# Tuning a minibinder against a STAS/SEC14 domain protein

The target is a STAS/SEC14 domain-containing protein from Flavobacteriaceae.

Target sequence: MKLAMVSTFEFSDDVVGIMIDSNVNKKLLDEIHKIIEEKFDREKPMNLFVEIREGVDIPVNIILKDLLFKLKNAARFKKIAVVTCSGIFQKAMKAKDLLMEAEVEVFTHKDRIVAMNWIAE

Starting binder, 67 residues: QSPRRLARALATVARILLSSGGHGSDIAREFAEAAERIERESRDEEDFEERLIEVFQSFYEEAIRRQ

Structure prediction before any mutation:
Amino acid sequence: MKLAMVSTFEFSDDVVGIMIDSNVNKKLLDEIHKIIEEKFDREKPMNLFVEIREGVDIPVNIILKDLLFKLKNAARFKKIAVVTCSGIFQKAMKAKDLLMEAEVEVFTHKDRIVAMNWIAE
Amino acid sequence: QSPRRLARALATVARILLSSGGHGSDIAREFAEAAERIERESRDEEDFEERLIEVFQSFYEEAIRRQ
């Protein structure tokens, strides 16, 4: 038996925080997307903070599925902060910045506090 | 969001993800052509998205193998 290691937290008004500390498969990604969808507000876009712990593996097909979700819901996001050391995820998130009106920034774990301050502005 | 715009967005992502070397624009063009074919063959948006992800993964794996 393996426990899914996804936490949600709120550290500022209108910021949804997600911590991922286990490898992500399709099932876990679907659960993460449900959590995000449940917090969509019809009147204002959300700020999303996602931290991916070092050592977590995210296959490219999962990154693409997540990207499609965010593109389909682009109007629901105002700012997205991603804390990760994954180079491919960093590139994928930068591509999102080019394709969405949402402000997307990618940070390493050394800059976690900078990311938290930026998403809360 | 129209399937065509989504396919073009993923073609841009393909170029960026595989930006090492000078082959990014060729890969994006090939992916866009495949995506147009998938759009014509798919029955709905979910089917289109699933097939699009599979084709992208194939392009990505092949690109990594060559580099």

The site is helical, with nonpolar target residues such as Val60, Leu64, Leu68, Ile88 and Leu99 alongside Lys72 and Lys91. The binder meets it with helices 1 and 3. All structures and binding outcomes here are computed, not measured.

Each round changes binder residues in the template, the best design so far.

## Round 1

What is the expected binding outcome of Ser20 to Asp?

Prediction: Probably diminished binding. This loop serine has no steady target contact, yet the aspartate variant cannot be placed confidently. The contacts do not explain why.

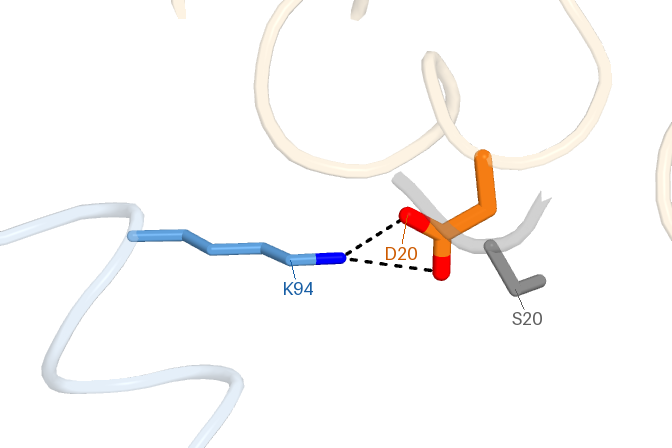
Ser20 to Asp near target Lys94, with the old side chain gray, the new orange and the target blue. In every panel, a dashed line is a polar contact in that particular model; some don't hold up in repeat predictions, and the text doesn't count them.

## Round 2

What do Ile53 to Lys, Phe56 to Tyr and Tyr60 to Phe do to affinity?

Prediction: They reduce it. These helix 3 residues originally cover a largely nonpolar patch including the target's Val60, Leu64 and Leu68. The variant has no reliable pose. Burying a charge or hydroxyl may be costly, though no change is isolated.

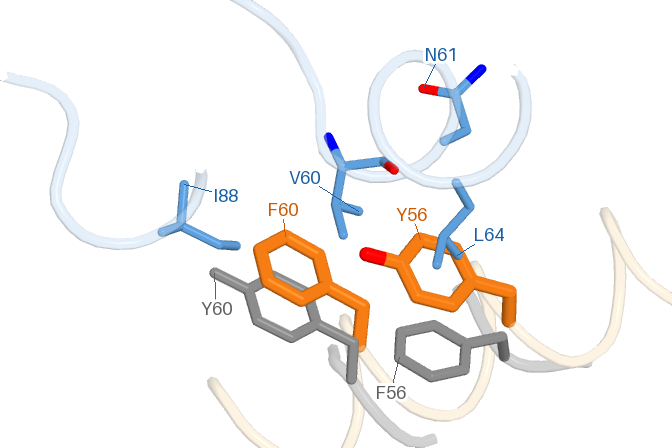
Tyr60 to Phe and Phe56 to Tyr, overlaid on the earlier pose, with target Val60, Asn61, Leu64 and Ile88.

## Round 3

Is my colleague right that Glu49 to Trp with Ile53 to His binds more poorly than the template?

Prediction: Yes, binding weakens. Tryptophan cannot keep Glu49's salt bridge to the target's Lys72, and histidine brings polarity where Ile53 meets target leucines. Either could explain the uncertain pose.

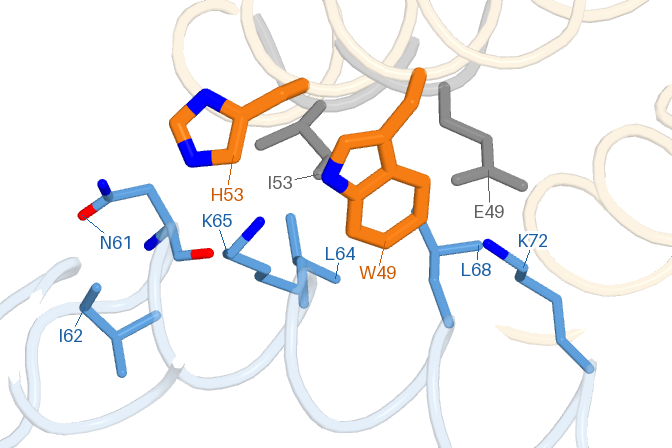
Glu49 to Trp and Ile53 to His, overlaid on the earlier pose, with target Leu64, Leu68 and Lys72.

## Round 4

What should we expect from Glu49 to Asp?

Prediction: Probably weaker binding, with no dependable pose. Aspartate keeps the charge but is one carbon shorter, suggesting that reach toward the target's Lys72 matters too.

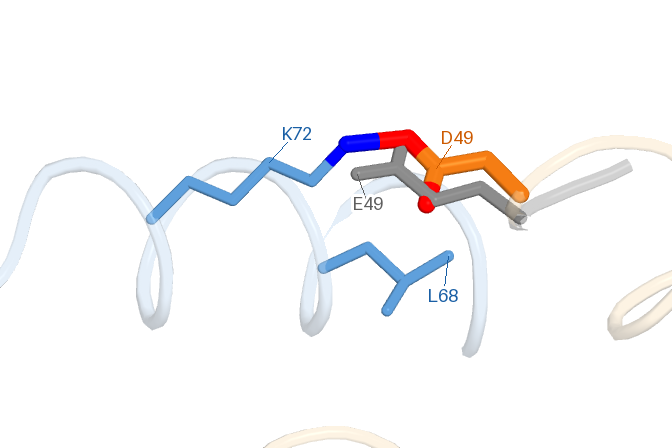
Glu49 to Asp, with target Leu68 and Lys72.

## Round 5

How do Ile53 to Leu and Tyr60 to Phe affect affinity?

Prediction: They lower it, leaving the pose unresolved. Ile53 originally rests on the target's Leu64 and Leu68, and Tyr60 on its Val60 and Ile88. Both replacements are nonpolar, so shape or the missing hydroxyl may matter.

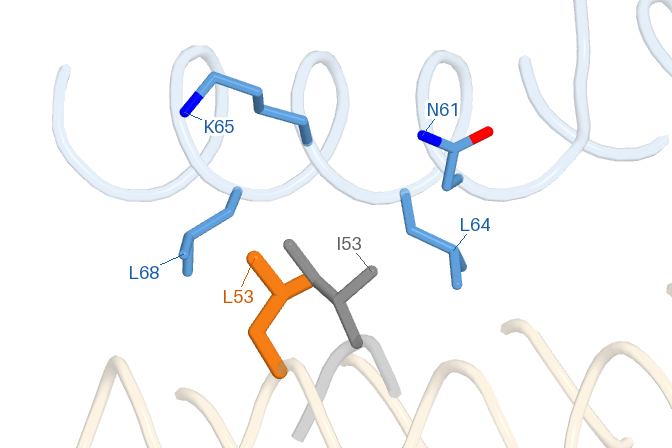
Ile53 to Leu, with target Asn61, Leu64, Lys65 and Leu68.

## Round 6

Do Ser2 to Thr, Leu10 to Ala and Ile16 to Val weaken binding, as my colleague thinks?

Prediction: No, they strengthen it, and this becomes the template. In helix 1, position 10 trades packing on the target's Leu68 for a light touch on Leu64. Val16 keeps the target's Lys91 and Ala95, while position 2 has no steady contact. Smaller side chains may let the helix settle better, but this round cannot apportion credit.

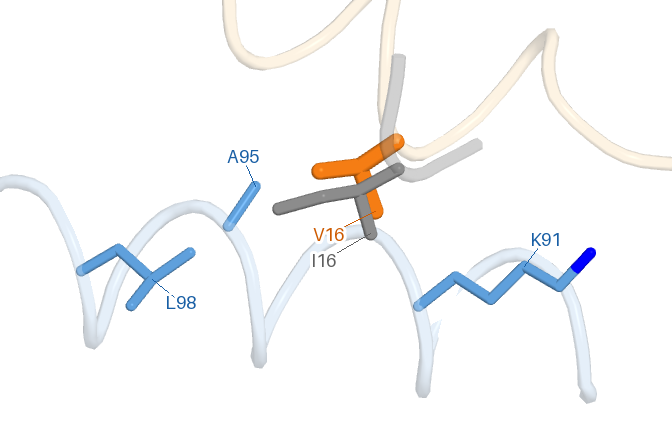
Ile16 to Val, with target Lys91, Ala95 and Leu98.

## Round 7

What is the likely outcome of Val13 to Pro with Glu49 to Ile?

Prediction: Probably much weaker binding, with no trustworthy pose. Proline may disrupt helix 1 where Val13 meets the target's Leu67, and isoleucine cannot form position 49's salt bridge.

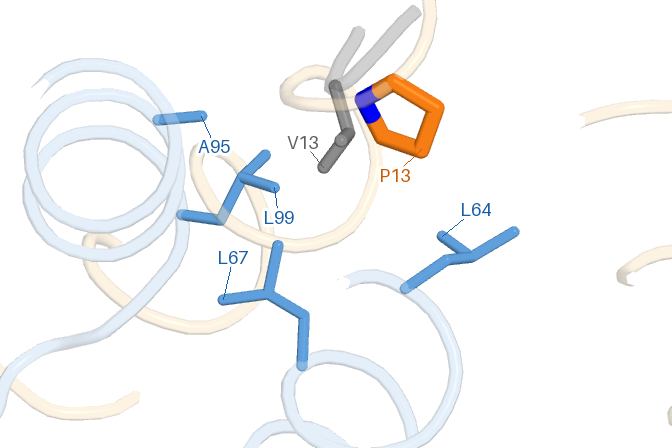
Val13 to Pro, overlaid on the earlier pose, with target Leu64, Leu67, Ala95 and Leu99.

## Round 8

What does Ala32 to Asp do to affinity?

Prediction: It leaves it about the same, and the template stays. Neither residue at this helix 2 position steadily touches the target, which may explain the tolerance.

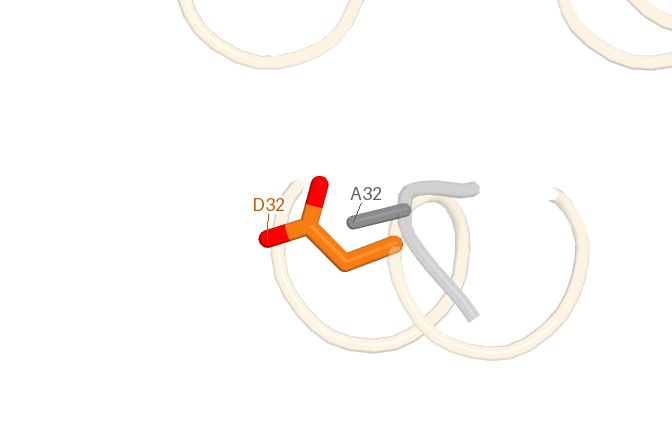
Ala32 to Asp, with no target residue close enough to draw.

## Round 9

Is it true that Val16 to Ile with Glu45 to Arg binds more poorly?

Prediction: Yes, far more poorly, and the pose becomes uncertain. Isoleucine adds bulk beside the target's Lys91 and Ala95, though the starting design accommodates it. In helix 3, Glu45 grazes the target's Lys72, which could repel arginine.

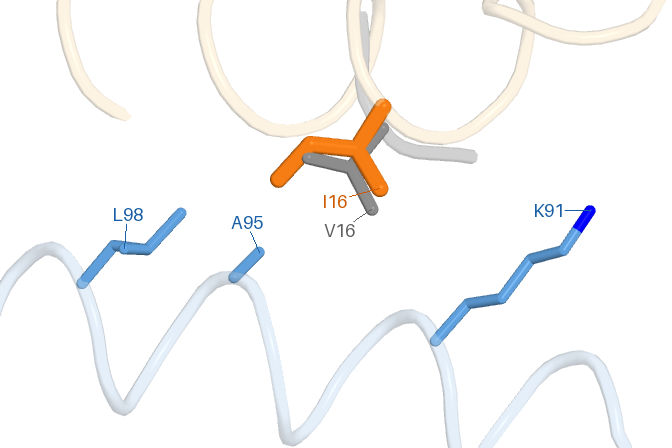
Val16 to Ile, overlaid on the earlier pose, with target Lys91, Ala95 and Leu98.

## Round 10

What is the expected outcome of Glu49 to Thr?

Prediction: Probably diminished binding. The salt bridge to the target's Lys72 gives way to a faint contact with its Leu68. As with aspartate, a long acidic side chain seems hard to replace.

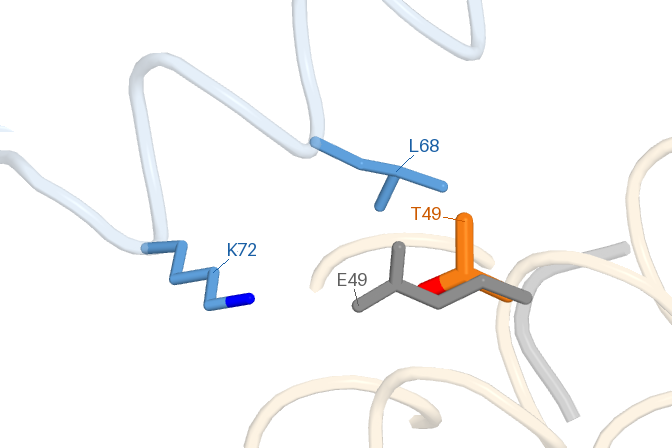
Glu49 to Thr, with target Leu68 and Lys72.

## Round 11

How does Thr12 to Ile affect affinity?

Prediction: It raises it, and the change is kept. Both residues lie against the target's Leu99 from helix 1. Replacing a hydroxyl with hydrocarbon plausibly suits that nonpolar neighbor.

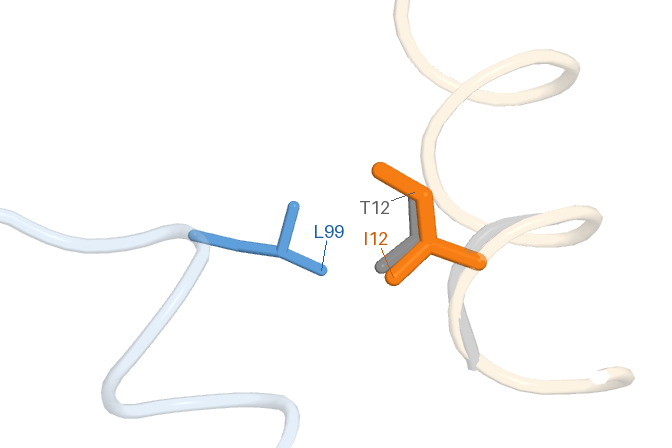
Thr12 to Ile, with target Leu99.

## Round 12

My colleague suspects that Ala9 to Phe, Leu17 to Glu and Glu45 to Asp weaken binding. Do they?

Prediction: Yes, greatly, and no convincing pose remains. Phenylalanine may crowd the target's Leu99, which Ala9 touches. Glutamate puts charge where Leu17 meets the target's Ile88 and Ala92, and aspartate shortens a side chain now paired with its Lys72.

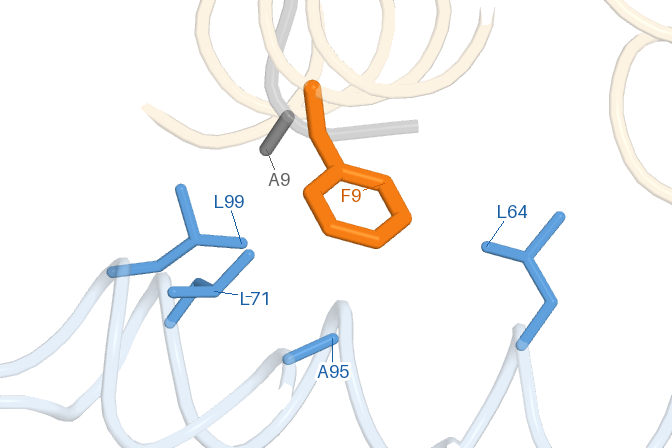
Ala9 to Phe, overlaid on the earlier pose, with target Leu64, Leu71, Ala95 and Leu99.

## Round 13

What should we expect from Ser42 to Ile?

Prediction: Probably improved binding, so it joins the template. This loop position has no steady target contact either way. The binder's Ala10 and Ile53 gain packing on the target's Leu64, while Glu45 loses its salt bridge, so the benefit seems indirect.

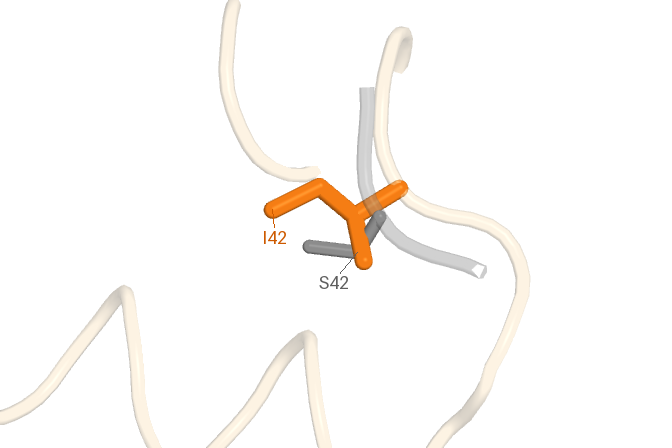
Ser42 to Ile, with no target residue close enough to draw.

## Round 14

What do Ala14 to Leu and Gly24 to Asp do to affinity?

Prediction: They increase it, and both carry forward. Neither position, in helices 1 and 2 respectively, steadily contacts the target. The binder's Ser20 gains a hydrogen bond to the target's Lys91, and Tyr60 leaves the target's Ile88. The binder may have shifted subtly.

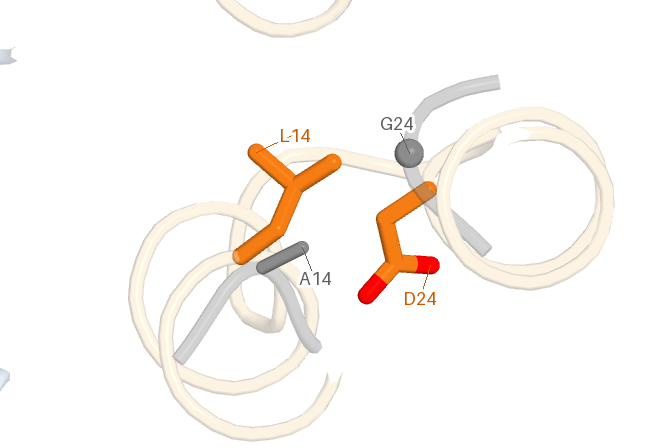
Ala14 to Leu and Gly24 to Asp, with no target residue close enough to draw.

## Round 15

Does Ala10 to Leu bind more poorly than the template, as my colleague believes?

Prediction: Yes, much more poorly. Position 10 switches from the target's Leu64 back to Leu68, and the binder's Phe56 and Tyr60 both lose the target's Val60. Despite gains elsewhere, leucine seems to wedge helix 3 out of place, supporting alanine's role in round 6.

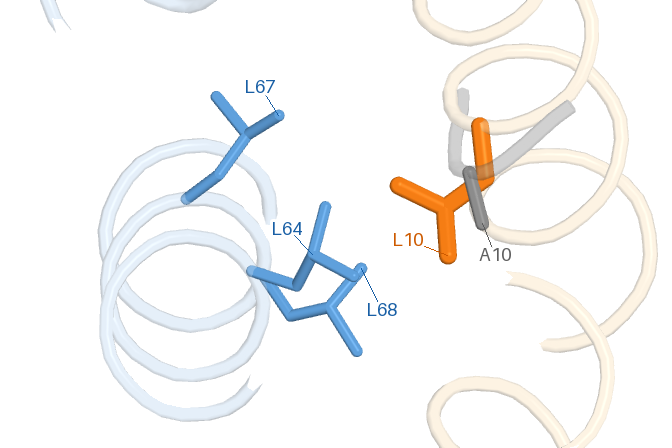
Ala10 to Leu, with target Leu64, Leu67 and Leu68.

## Round 16

What is the likely outcome of Leu17 to Ala?

Prediction: Probably weaker binding. Leu17, in helix 1, packs against the target's Ile88 and Lys91, with a backbone hydrogen bond to the latter. Alanine touches the target's Val60 and Ile88 but loses Lys91, as does the binder's Ser20. Leucine's bulk may hold this end in position.

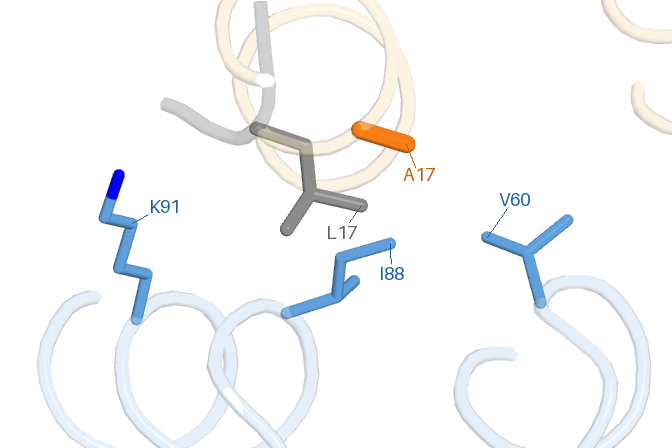
Leu17 to Ala, with target Val60, Ile88 and Lys91.

## Round 17

How do Leu17 to Ser, Phe56 to Pro and Tyr60 to Met affect affinity?

Prediction: They reduce it sharply, leaving no credible pose. Serine gives up bulk beside the target's Ile88, both aromatic rings over its Val60 disappear, and proline may bend helix 3. Their separate effects are unknown.

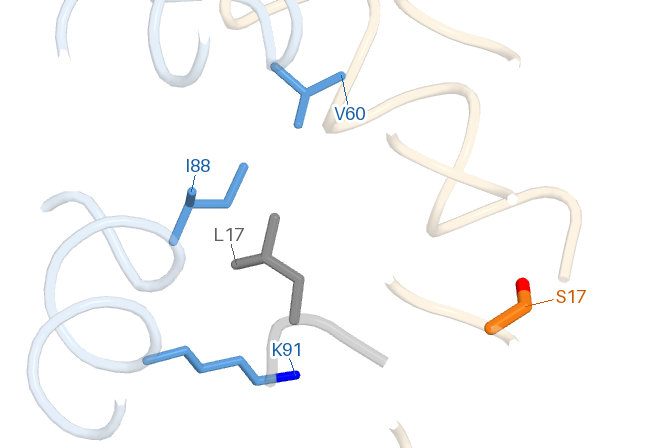
Leu17 to Ser, overlaid on the earlier pose, with target Val60, Ile88 and Lys91.

## Round 18

Is it true that Val16 to Leu, Leu17 to Met and Phe56 to Val weaken binding?

Prediction: Yes, severely, and the variant cannot be reliably placed. The original residues fit against the target's Lys91, Ile88, Val60 and Leu64. All three replacements are nonpolar, suggesting that size and shape matter too.

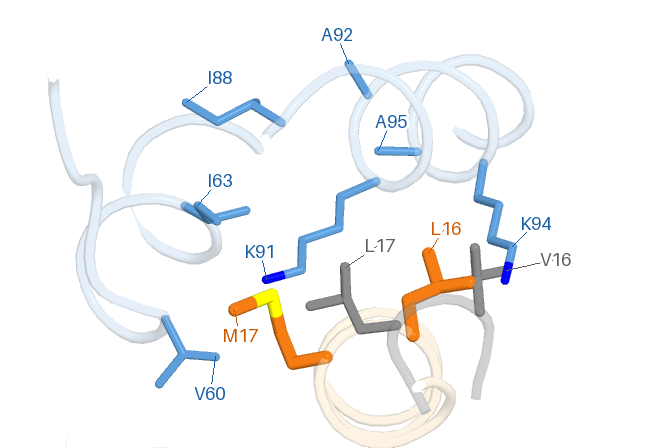
Leu17 to Met and Val16 to Leu, with target residues including Ile88, Lys91 and Ala95.

## The resulting design

The best design comes from round 14 and includes the changes from rounds 6, 11 and 13. It has a confidently modelled interface and is predicted to bind far better than the start.

Final sequence: QTPRRLARAAAIVLRVLLSSGGHDSDIAREFAEAAERIEREIRDEEDFEERLIEVFQSFYEEAIRRQ

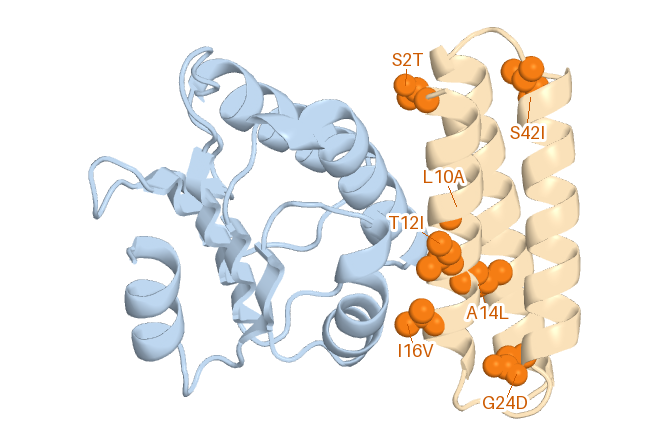
The final complex, target pale blue and binder pale orange, with side chains that differ from the start as orange spheres.

## What does this target want?

On binder helix 1, the predictions favor a small alanine at 10 against the target's Leu64, a nonpolar isoleucine at 12 beside its Leu98 and Leu99, and leucine at 17 against its Ile88 and Lys91. The binder's Leu6 and Val16 add packing, while Arg5 and loop residue Ser20 supply hydrogen bonds.

On helix 3, they favor a long acidic glutamate at 49, paired with the target's Lys72, as Glu45 also is. The binder's Ile53, Phe56 and Tyr60 cover the patch around the target's Val60 and Leu64, though they are only ever changed in combinations.

The predictions disfavor bulk at binder position 10, a small residue at 17, aspartate at 20 and a shorter or uncharged residue at 49. Prolines in the contacting helices and charges on the nonpolar face also look risky, on evidence from combined changes.